The target is a ChlI/MoxR AAA lid domain-containing protein from Planctomycetales.

Target sequence: MTADEIVQLQQMVRRVPIAPHVIHFALRLVRATRVEEDDVPELVREWVSWGAGPRGVQYLLLAGKARAVLEGRFFVTTDDIKAVAKPVLRHRVITNYSAESSGITPDAVVERLLDELPDRRPGDEVAASVKQALTG

Starting minibinder sequence: NALSLLKSLFHGDEKGAIKYAKRSIKTMKEHAGDDFDSPEDREVRKESFAFMAELLQEFIKKAKDPESRARFKELLKALREFVREFEAANAQ

Structure prediction before any mutation:
């Protein structure tokens, strides 16, 4: 694959639309890593020192779009987000000393969050602003 | 453009592009009900259908092989039939 072909694929990927509920799922996942948020899961309070930010959401959506295209789809599903979650968030979620001592990795934290978080909630049909949702 | 992007995916293989488009239409039909919870979800799906139709039109325009061109036309027809069914189901 040439550099020109890579650029063209990237342009195609960026055009893939995403339904609001998929964007909300990506937002929920990133927000769940942020220890300062009010209702974060206990595992995050216990193991995470620094959560992912708005760029984490942007890369989840972009990587999800890329996965969809490679699979022959021009729409993104929550399964696409789940599939790219570990590699996207691995370097954006920083575990604390307790986690290091216990052998808990960022990947393990992400996996547990994916198991606990709902794919859809009431209100997910409303358009989302990634910037506004993570301002704070 | 769209044809250049699909050529990159399939290395200029029109048979590969046909297979990809056929799989895409099948996949979109299988997932048609998954995102019908809101008007916004439905509009996103219409956008993806329109994008696929644009790609198929470019394939028809630039196809070198008459058999491949005919296959792309068949796929575009199938997509348009599905879009009509999709829109009828969402009018309720």

Every structure and every effect on binding described here is a computed prediction, not a measurement.

## Trial 1

Is there any binding penalty from the binder substitutions p.Ser4Arg/p.Ser24Leu?

Prediction: Yes, a penalty, so the starting sequence remains the working design. Binder Ser24, in helix 2, hydrogen-bonds to the backbone of target Gly72, while Ser4, in helix 1, has no lasting partner. Leucine's side chain cannot make that bond, but the variant cannot be placed reliably on the target, so neither substitution can be singled out.

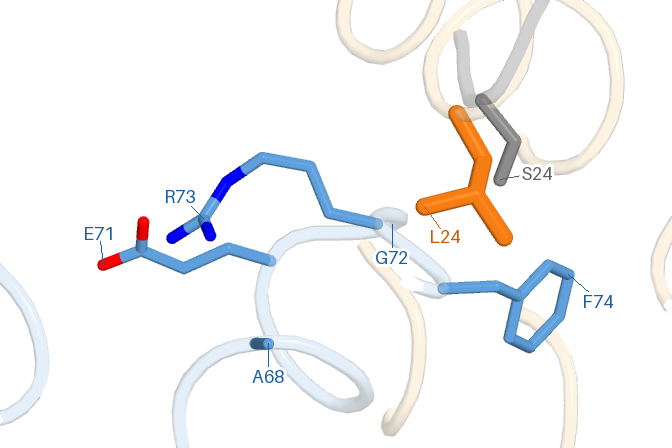
p.Ser24Leu overlaid on the earlier pose, with the old side chain gray, the new one orange, and target Ala68 and Glu71 to Phe74 blue. The close-ups each come from a single predicted structure, whose polar contacts are dashed; the discussion ignores those that don't recur across predictions.

## Trial 2

Does p.Leu5Ala/p.His31Tyr compromise binding relative to the working design?

Prediction: No, it roughly matches it, and is not kept. Shortening binder Leu5 gives up helix 1 contacts with target Gln8, Leu9 and Met12. In helix 2, Tyr31 retains histidine's contact with target Phe75 and also reaches Arg73 and Thr77. The larger ring may offset the lost leucine, or both changes may matter little.

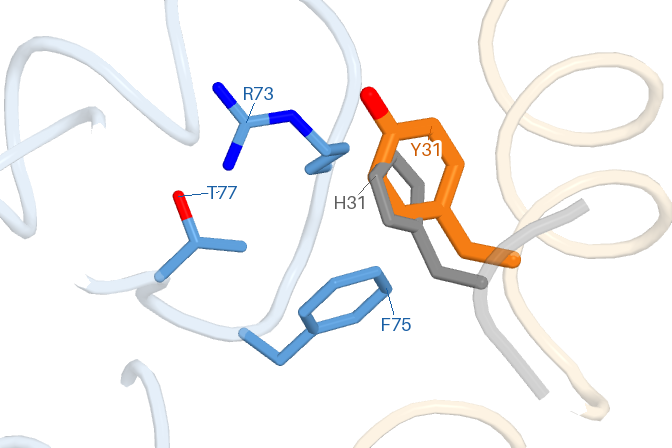
p.His31Tyr with target Arg73, Phe75 and Thr77.

## Trial 3

A quick check on p.Asp34Ser/p.Ser48Gly: gain, loss, or wash?

Prediction: A wash, and the working design stands. Binder position 34 has no steady partner either way. In helix 3, Ser48 rests against target Phe74, whereas glycine only grazes Phe74 and Pro17. The small serine contact appears dispensable in this setting.

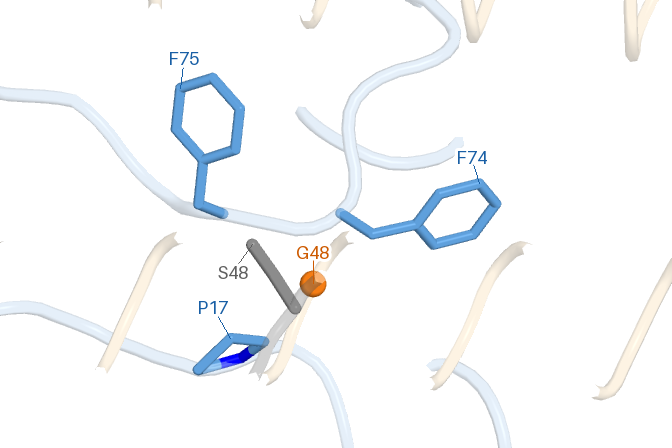
p.Ser48Gly with target Pro17, Phe74 and Phe75.

## Trial 4

Does p.Ser24Leu/p.Thr27Asn carry a binding penalty?

Prediction: No, it brings a bonus, and both substitutions enter the working design. Binder Leu24 trades serine's hydrogen bond for broader contact along target Gly72, Arg73 and Phe74. One helical turn away, Asn27 keeps threonine's contact with target Arg73 and adds hydrogen bonds to the backbone of Glu71 and Gly72. Binder Lys7 and Phe10 also pick up target Glu5.

Plausibly the pair divides the work, with leucine covering the target loop while the amide satisfies its backbone. Leu24 also appears in the unfavorable trial 1, so the accompanying substitution evidently matters.

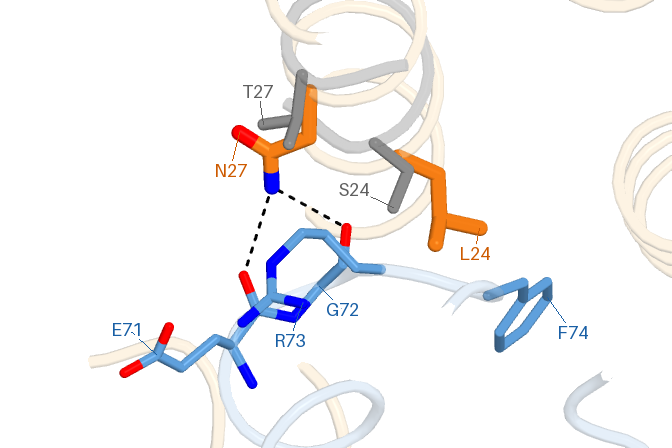
p.Ser24Leu/p.Thr27Asn with target Glu71, Gly72, Arg73 and Phe74.

## Trial 5

Does p.Leu24Tyr/p.Phe36Tyr weaken binding compared with the working design?

Prediction: Yes, severely, and the pair is dropped. Beforehand, binder Leu24 lies along target Gly72 to Phe74, and the binder's loop residue Phe36 meets target Phe75. The variant has no trustworthy bound arrangement. A rigid tyrosine at 24 may crowd the target loop, though the added hydroxyl at 36 could also contribute.

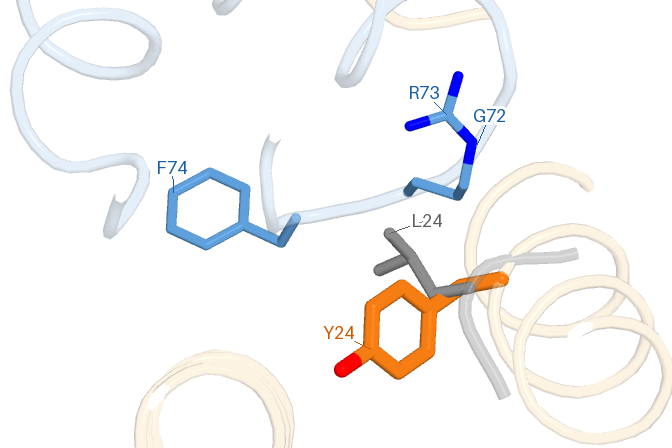
p.Leu24Tyr with target Gly72, Arg73 and Phe74.

## Trial 6

Is p.Asn1Ser/p.Lys29Arg a gain, a loss, or a wash?

Prediction: A gain, and both substitutions are carried forward. Neither the binder's first residue nor position 29 in helix 2 holds a steady target contact, before or after. Elsewhere, binder Glu40 loses touch with target Glu125. The contacts do not explain this improvement.

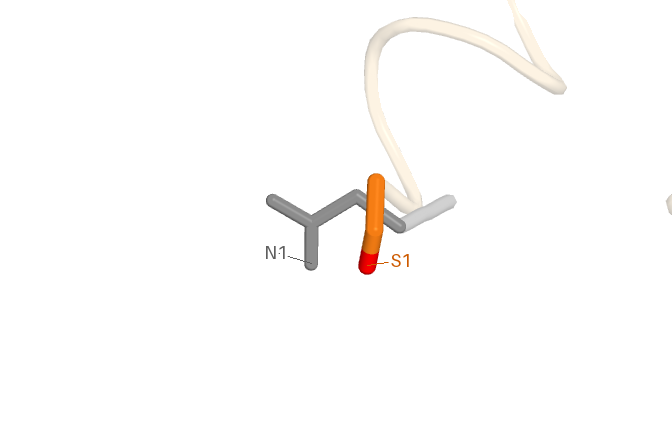
p.Asn1Ser, with no target residue near enough to draw.

## Trial 7

Any binding penalty from p.Asp35Asn/p.Glu47Gln?

Prediction: None, and no bonus either, so the working design is unchanged. Binder residue 35 bonds to target Arg120 through its backbone, which asparagine preserves. In helix 3, Gln47 leans on target Pro17 as glutamate does. Neither contact needs a negative charge, which may be why similarly shaped amides are tolerated.

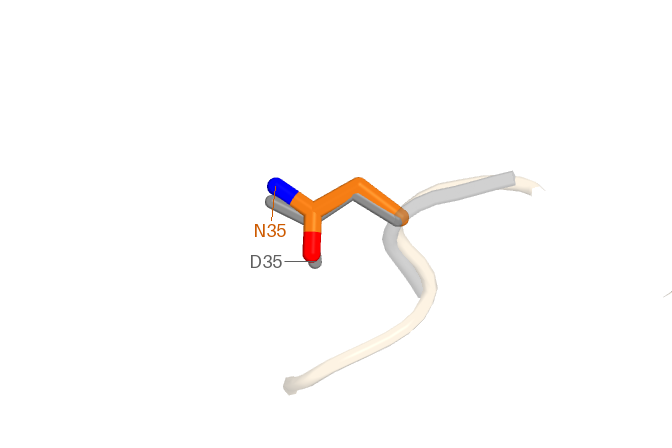
p.Asp35Asn, with no target residue close enough to show.

## Trial 8

Is binding compromised by p.Asn27Lys/p.Glu54Asp?

Prediction: Yes, heavily, and neither substitution is kept. In the working design, binder Asn27 bonds to the backbone of target Glu71 and Gly72, and binder Glu54, in helix 3, forms a salt bridge with target Arg15. Lysine lacks the amide's geometry, and aspartate may be too short for the bridge. Both explanations are tentative because the variant's placement is uncertain.

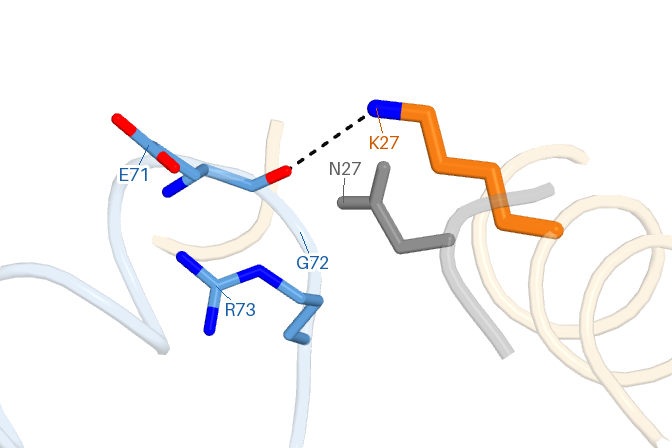
p.Asn27Lys with target Glu71, Gly72 and Arg73.

## Trial 9

A quick check on p.Lys7Tyr/p.Glu40Gln: gain, loss, or wash?

Prediction: A loss, so the working design stays. Binder Lys7 touches target Glu5, but tyrosine finds no steady partner. Its helix 1 neighbors also let go, Leu6 of target Val69 and Leu70, and Phe10 of target Leu9. Since binder position 40 still meets target Pro20, a loosened helix 1 seems the likelier cause, perhaps from removing a positive charge beside an acid.

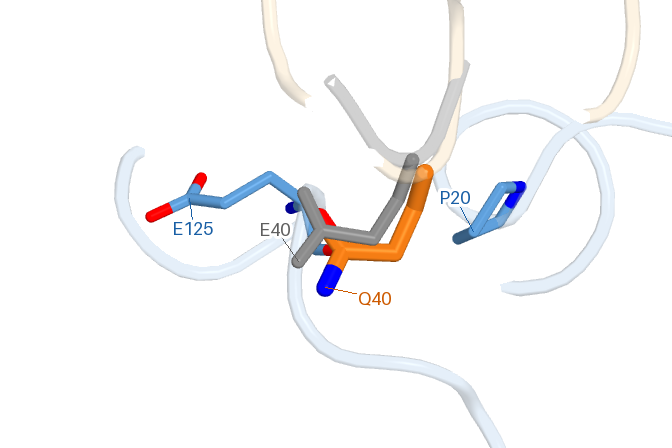
p.Glu40Gln with target Pro20 and Glu125.

## Trial 10

Is there a binding cost to p.Ser8Ala/p.Phe51Leu?

Prediction: No, there is a benefit, and the pair joins the working design. In helix 3, binder Leu51 keeps phenylalanine's contacts with target Arg15 and Phe74 and adds Val16. Elsewhere, binder Arg23 gains a hydrogen bond to the target Glu71 backbone, and binder Leu6 exchanges target Met12 and Val69 for Met1.

The smaller, branched leucine may settle better into this patch. Binder position 8 makes no steady contact either way, but alanine could stabilize helix 1, so the credit cannot be assigned.

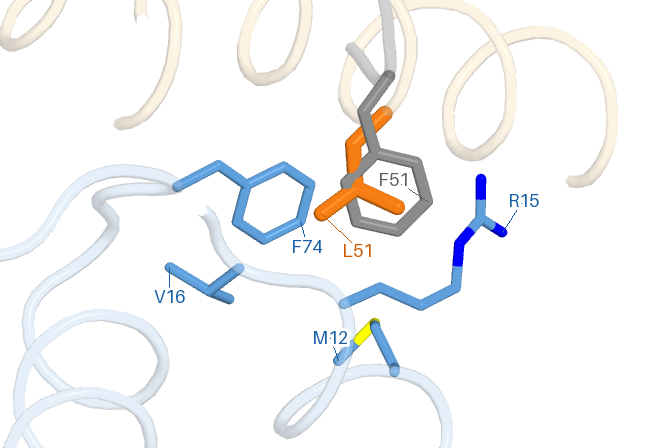
p.Phe51Leu with target Met12, Arg15, Val16 and Phe74.

## Trial 11

Does p.Ala2Tyr/p.Asp41Met compromise binding relative to the working design?

Prediction: Yes, by a wide margin, and it is discarded. Binder Ala2 only brushes target Leu70, while Asp41, in helix 3, forms a salt bridge with target Arg120. Methionine cannot supply that charge, and tyrosine adds considerable bulk to helix 1. Either could matter, and no dependable model of the complex emerges to distinguish them.

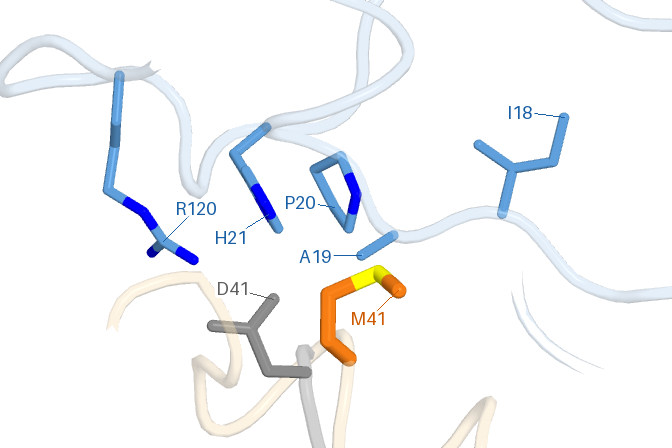
p.Asp41Met overlaid on the earlier pose, with target Ile18 to His21 and Arg120.

## Trial 12

Gain, loss, or wash for p.Phe10Tyr/p.Asp37Glu?

Prediction: A large loss, and the pair is set aside. Binder Phe10 nestles against target Glu5, Gln8 and Leu9, whereas tyrosine merely skims Gln8. The bond from binder Arg23 to target Glu71 also disappears. In the binder loop, Glu37 preserves the salt bridge to target Arg120. Suspicion therefore falls on the tyrosine hydroxyl, which may fit poorly against the target helix, although its effect is not isolated.

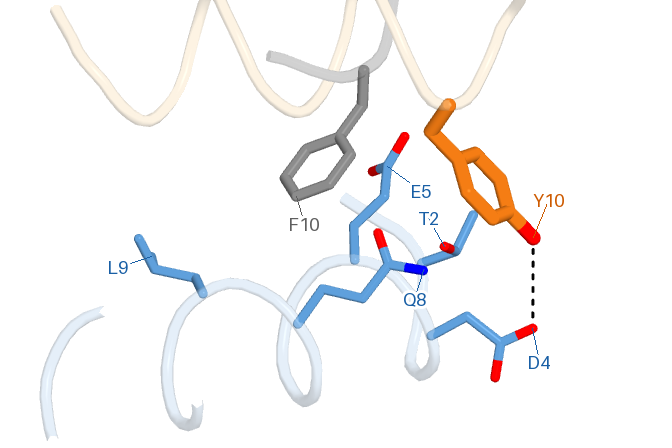
p.Phe10Tyr with target Thr2, Asp4, Glu5, Gln8 and Leu9.

## Trial 13

Any binding penalty from p.Leu24Phe/p.Glu47Arg?

Prediction: Yes, a steep one, so the working design is retained. Binder Phe24 still meets target Arg73 and Phe74 but loses Gly72, as does binder Arg23, and binder Leu51 slips away from target Val16. Together with trial 5, this suggests that aromatic rings suit position 24 poorly. Binder Arg47 maintains contact with target Pro17, yet its reversed charge could share the blame.

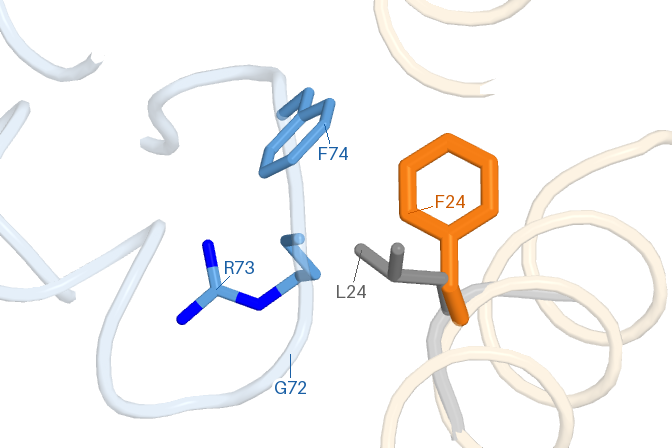
p.Leu24Phe with target Gly72, Arg73 and Phe74.

## Trial 14

Does p.Leu24Gln/p.Arg45Phe set binding back?

Prediction: No, it comes out about level with the working design and is not adopted. Binder Gln24 covers target Gly72 to Phe74 as leucine does, adding a hydrogen bond to the Phe74 backbone. In helix 3, Phe45 reaches target Phe75, where arginine has no steady contact. These gains may be offset as binder Tyr20 leaves target Phe74 and binder Asp35 loses its salt bridge to target Arg120.

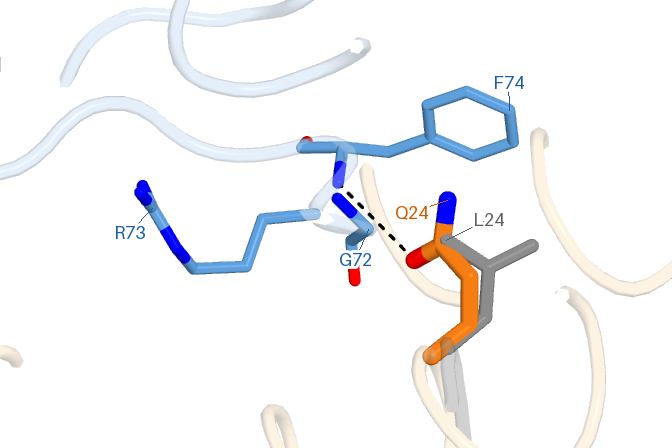
p.Leu24Gln with target Gly72, Arg73 and Phe74.

## Trial 15

A quick check on p.Leu24Gln/p.Arg45Lys: gain, loss, or wash?

Prediction: A large loss, and neither substitution is retained. The variant cannot be positioned with confidence. It differs from trial 14 only at binder position 45, so alongside Gln24, phenylalanine is strongly favored over lysine. Perhaps the ring's contact with target Phe75 compensates for replacing the hydrophobic binder Leu24, and lysine cannot do the same.

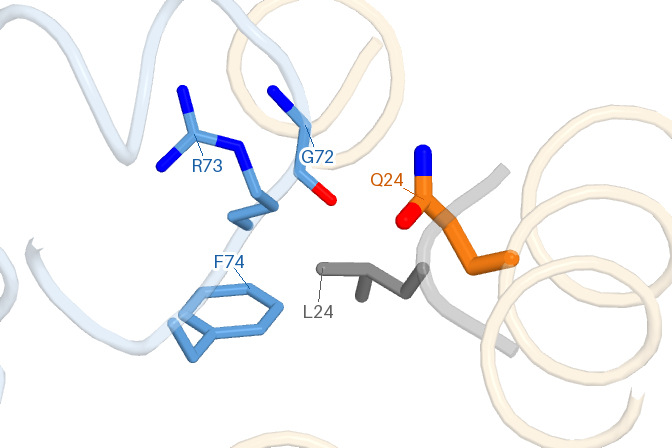
p.Leu24Gln beside target Gly72, Arg73 and Phe74.

## Trial 16

Does p.His31Tyr/p.Asp35Glu incur a binding penalty?

Prediction: No, nor a bonus, and the working design stands. Binder Tyr31 meets target Phe75 just as histidine does, echoing trial 2, and binder Met28 joins that contact. Binder Glu35 gives up aspartate's contact with target His21 and its salt bridge to Arg120. That bridge may be expendable because binder Asp37 and Asp41 also engage the same arginine.

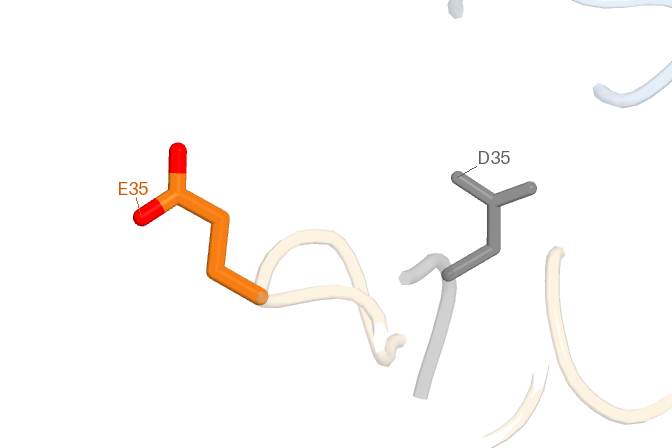
p.Asp35Glu, with the old binder overlaid on the new pose and no target residue near enough to draw.

## Trial 17

Does p.Tyr20Gln/p.Glu47Met compromise binding relative to the working design?

Prediction: Yes, greatly, and it is rejected. Binder Tyr20, in helix 2, hydrogen-bonds to the backbone of target Val69 and lays its ring against Gly72 and Phe74. Glutamine sustains none of this. The binder shifts, and its His11 and Arg23 lose hydrogen bonds to target Glu5 and Glu71, respectively. Binder Met47 still touches target Pro17, making the missing tyrosine the more probable cause.

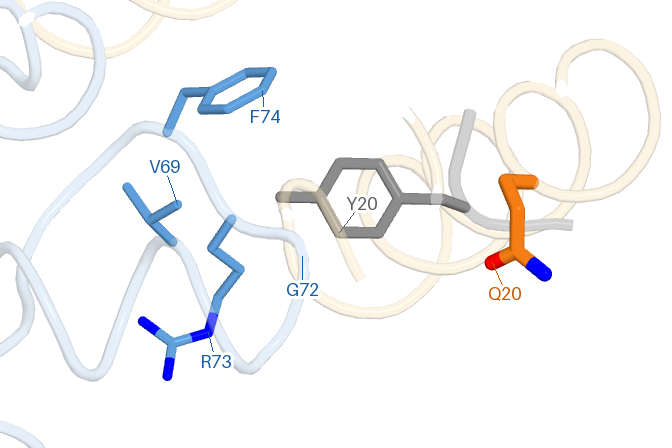
p.Tyr20Gln with target Val69, Gly72, Arg73 and Phe74.

## The resulting design

The best design is the one from trial 10, which carries p.Asn1Ser/p.Ser8Ala/p.Ser24Leu/p.Thr27Asn/p.Lys29Arg/p.Phe51Leu. It is predicted to bind far better than the start, with a confidently modelled interface.

Final sequence: SALSLLKALFHGDEKGAIKYAKRLIKNMREHAGDDFDSPEDREVRKESFALMAELLQEFIKKAKDPESRARFKELLKALREFVREFEAANAQ

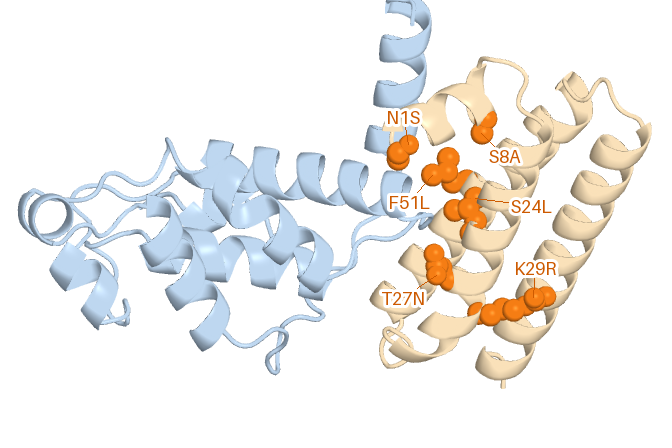
The final complex, with the target pale blue, the binder pale orange, and side chains that differ from the start as orange spheres.

## What the predictions favor

The predictions favor a binder whose helix 2 follows target Val69 to Phe75, combining close packing with hydrogen bonds to the target backbone. That means tyrosine at binder position 20, leucine at 24 and asparagine at 27, with histidine or tyrosine at 31. Glutamine at 24 is tolerated alongside Phe45, but not Lys45.

On either side, the favored binder sets Phe10 against target Glu5, Gln8 and Leu9, and Leu51 against target Arg15, Val16 and Phe74. Its acids meet the target's arginines, Glu54 pairing with Arg15, and Asp37 and Asp41 with Arg120. Charge appears optional at binder positions 35 and 47.

Because substitutions come in pairs, the cautions are inferences. The predictions discourage aromatic rings at binder position 24, lysine at 27, tyrosine at 7 or 10, losing the ring at 20, removing the acid at 41 and shortening the one at 54.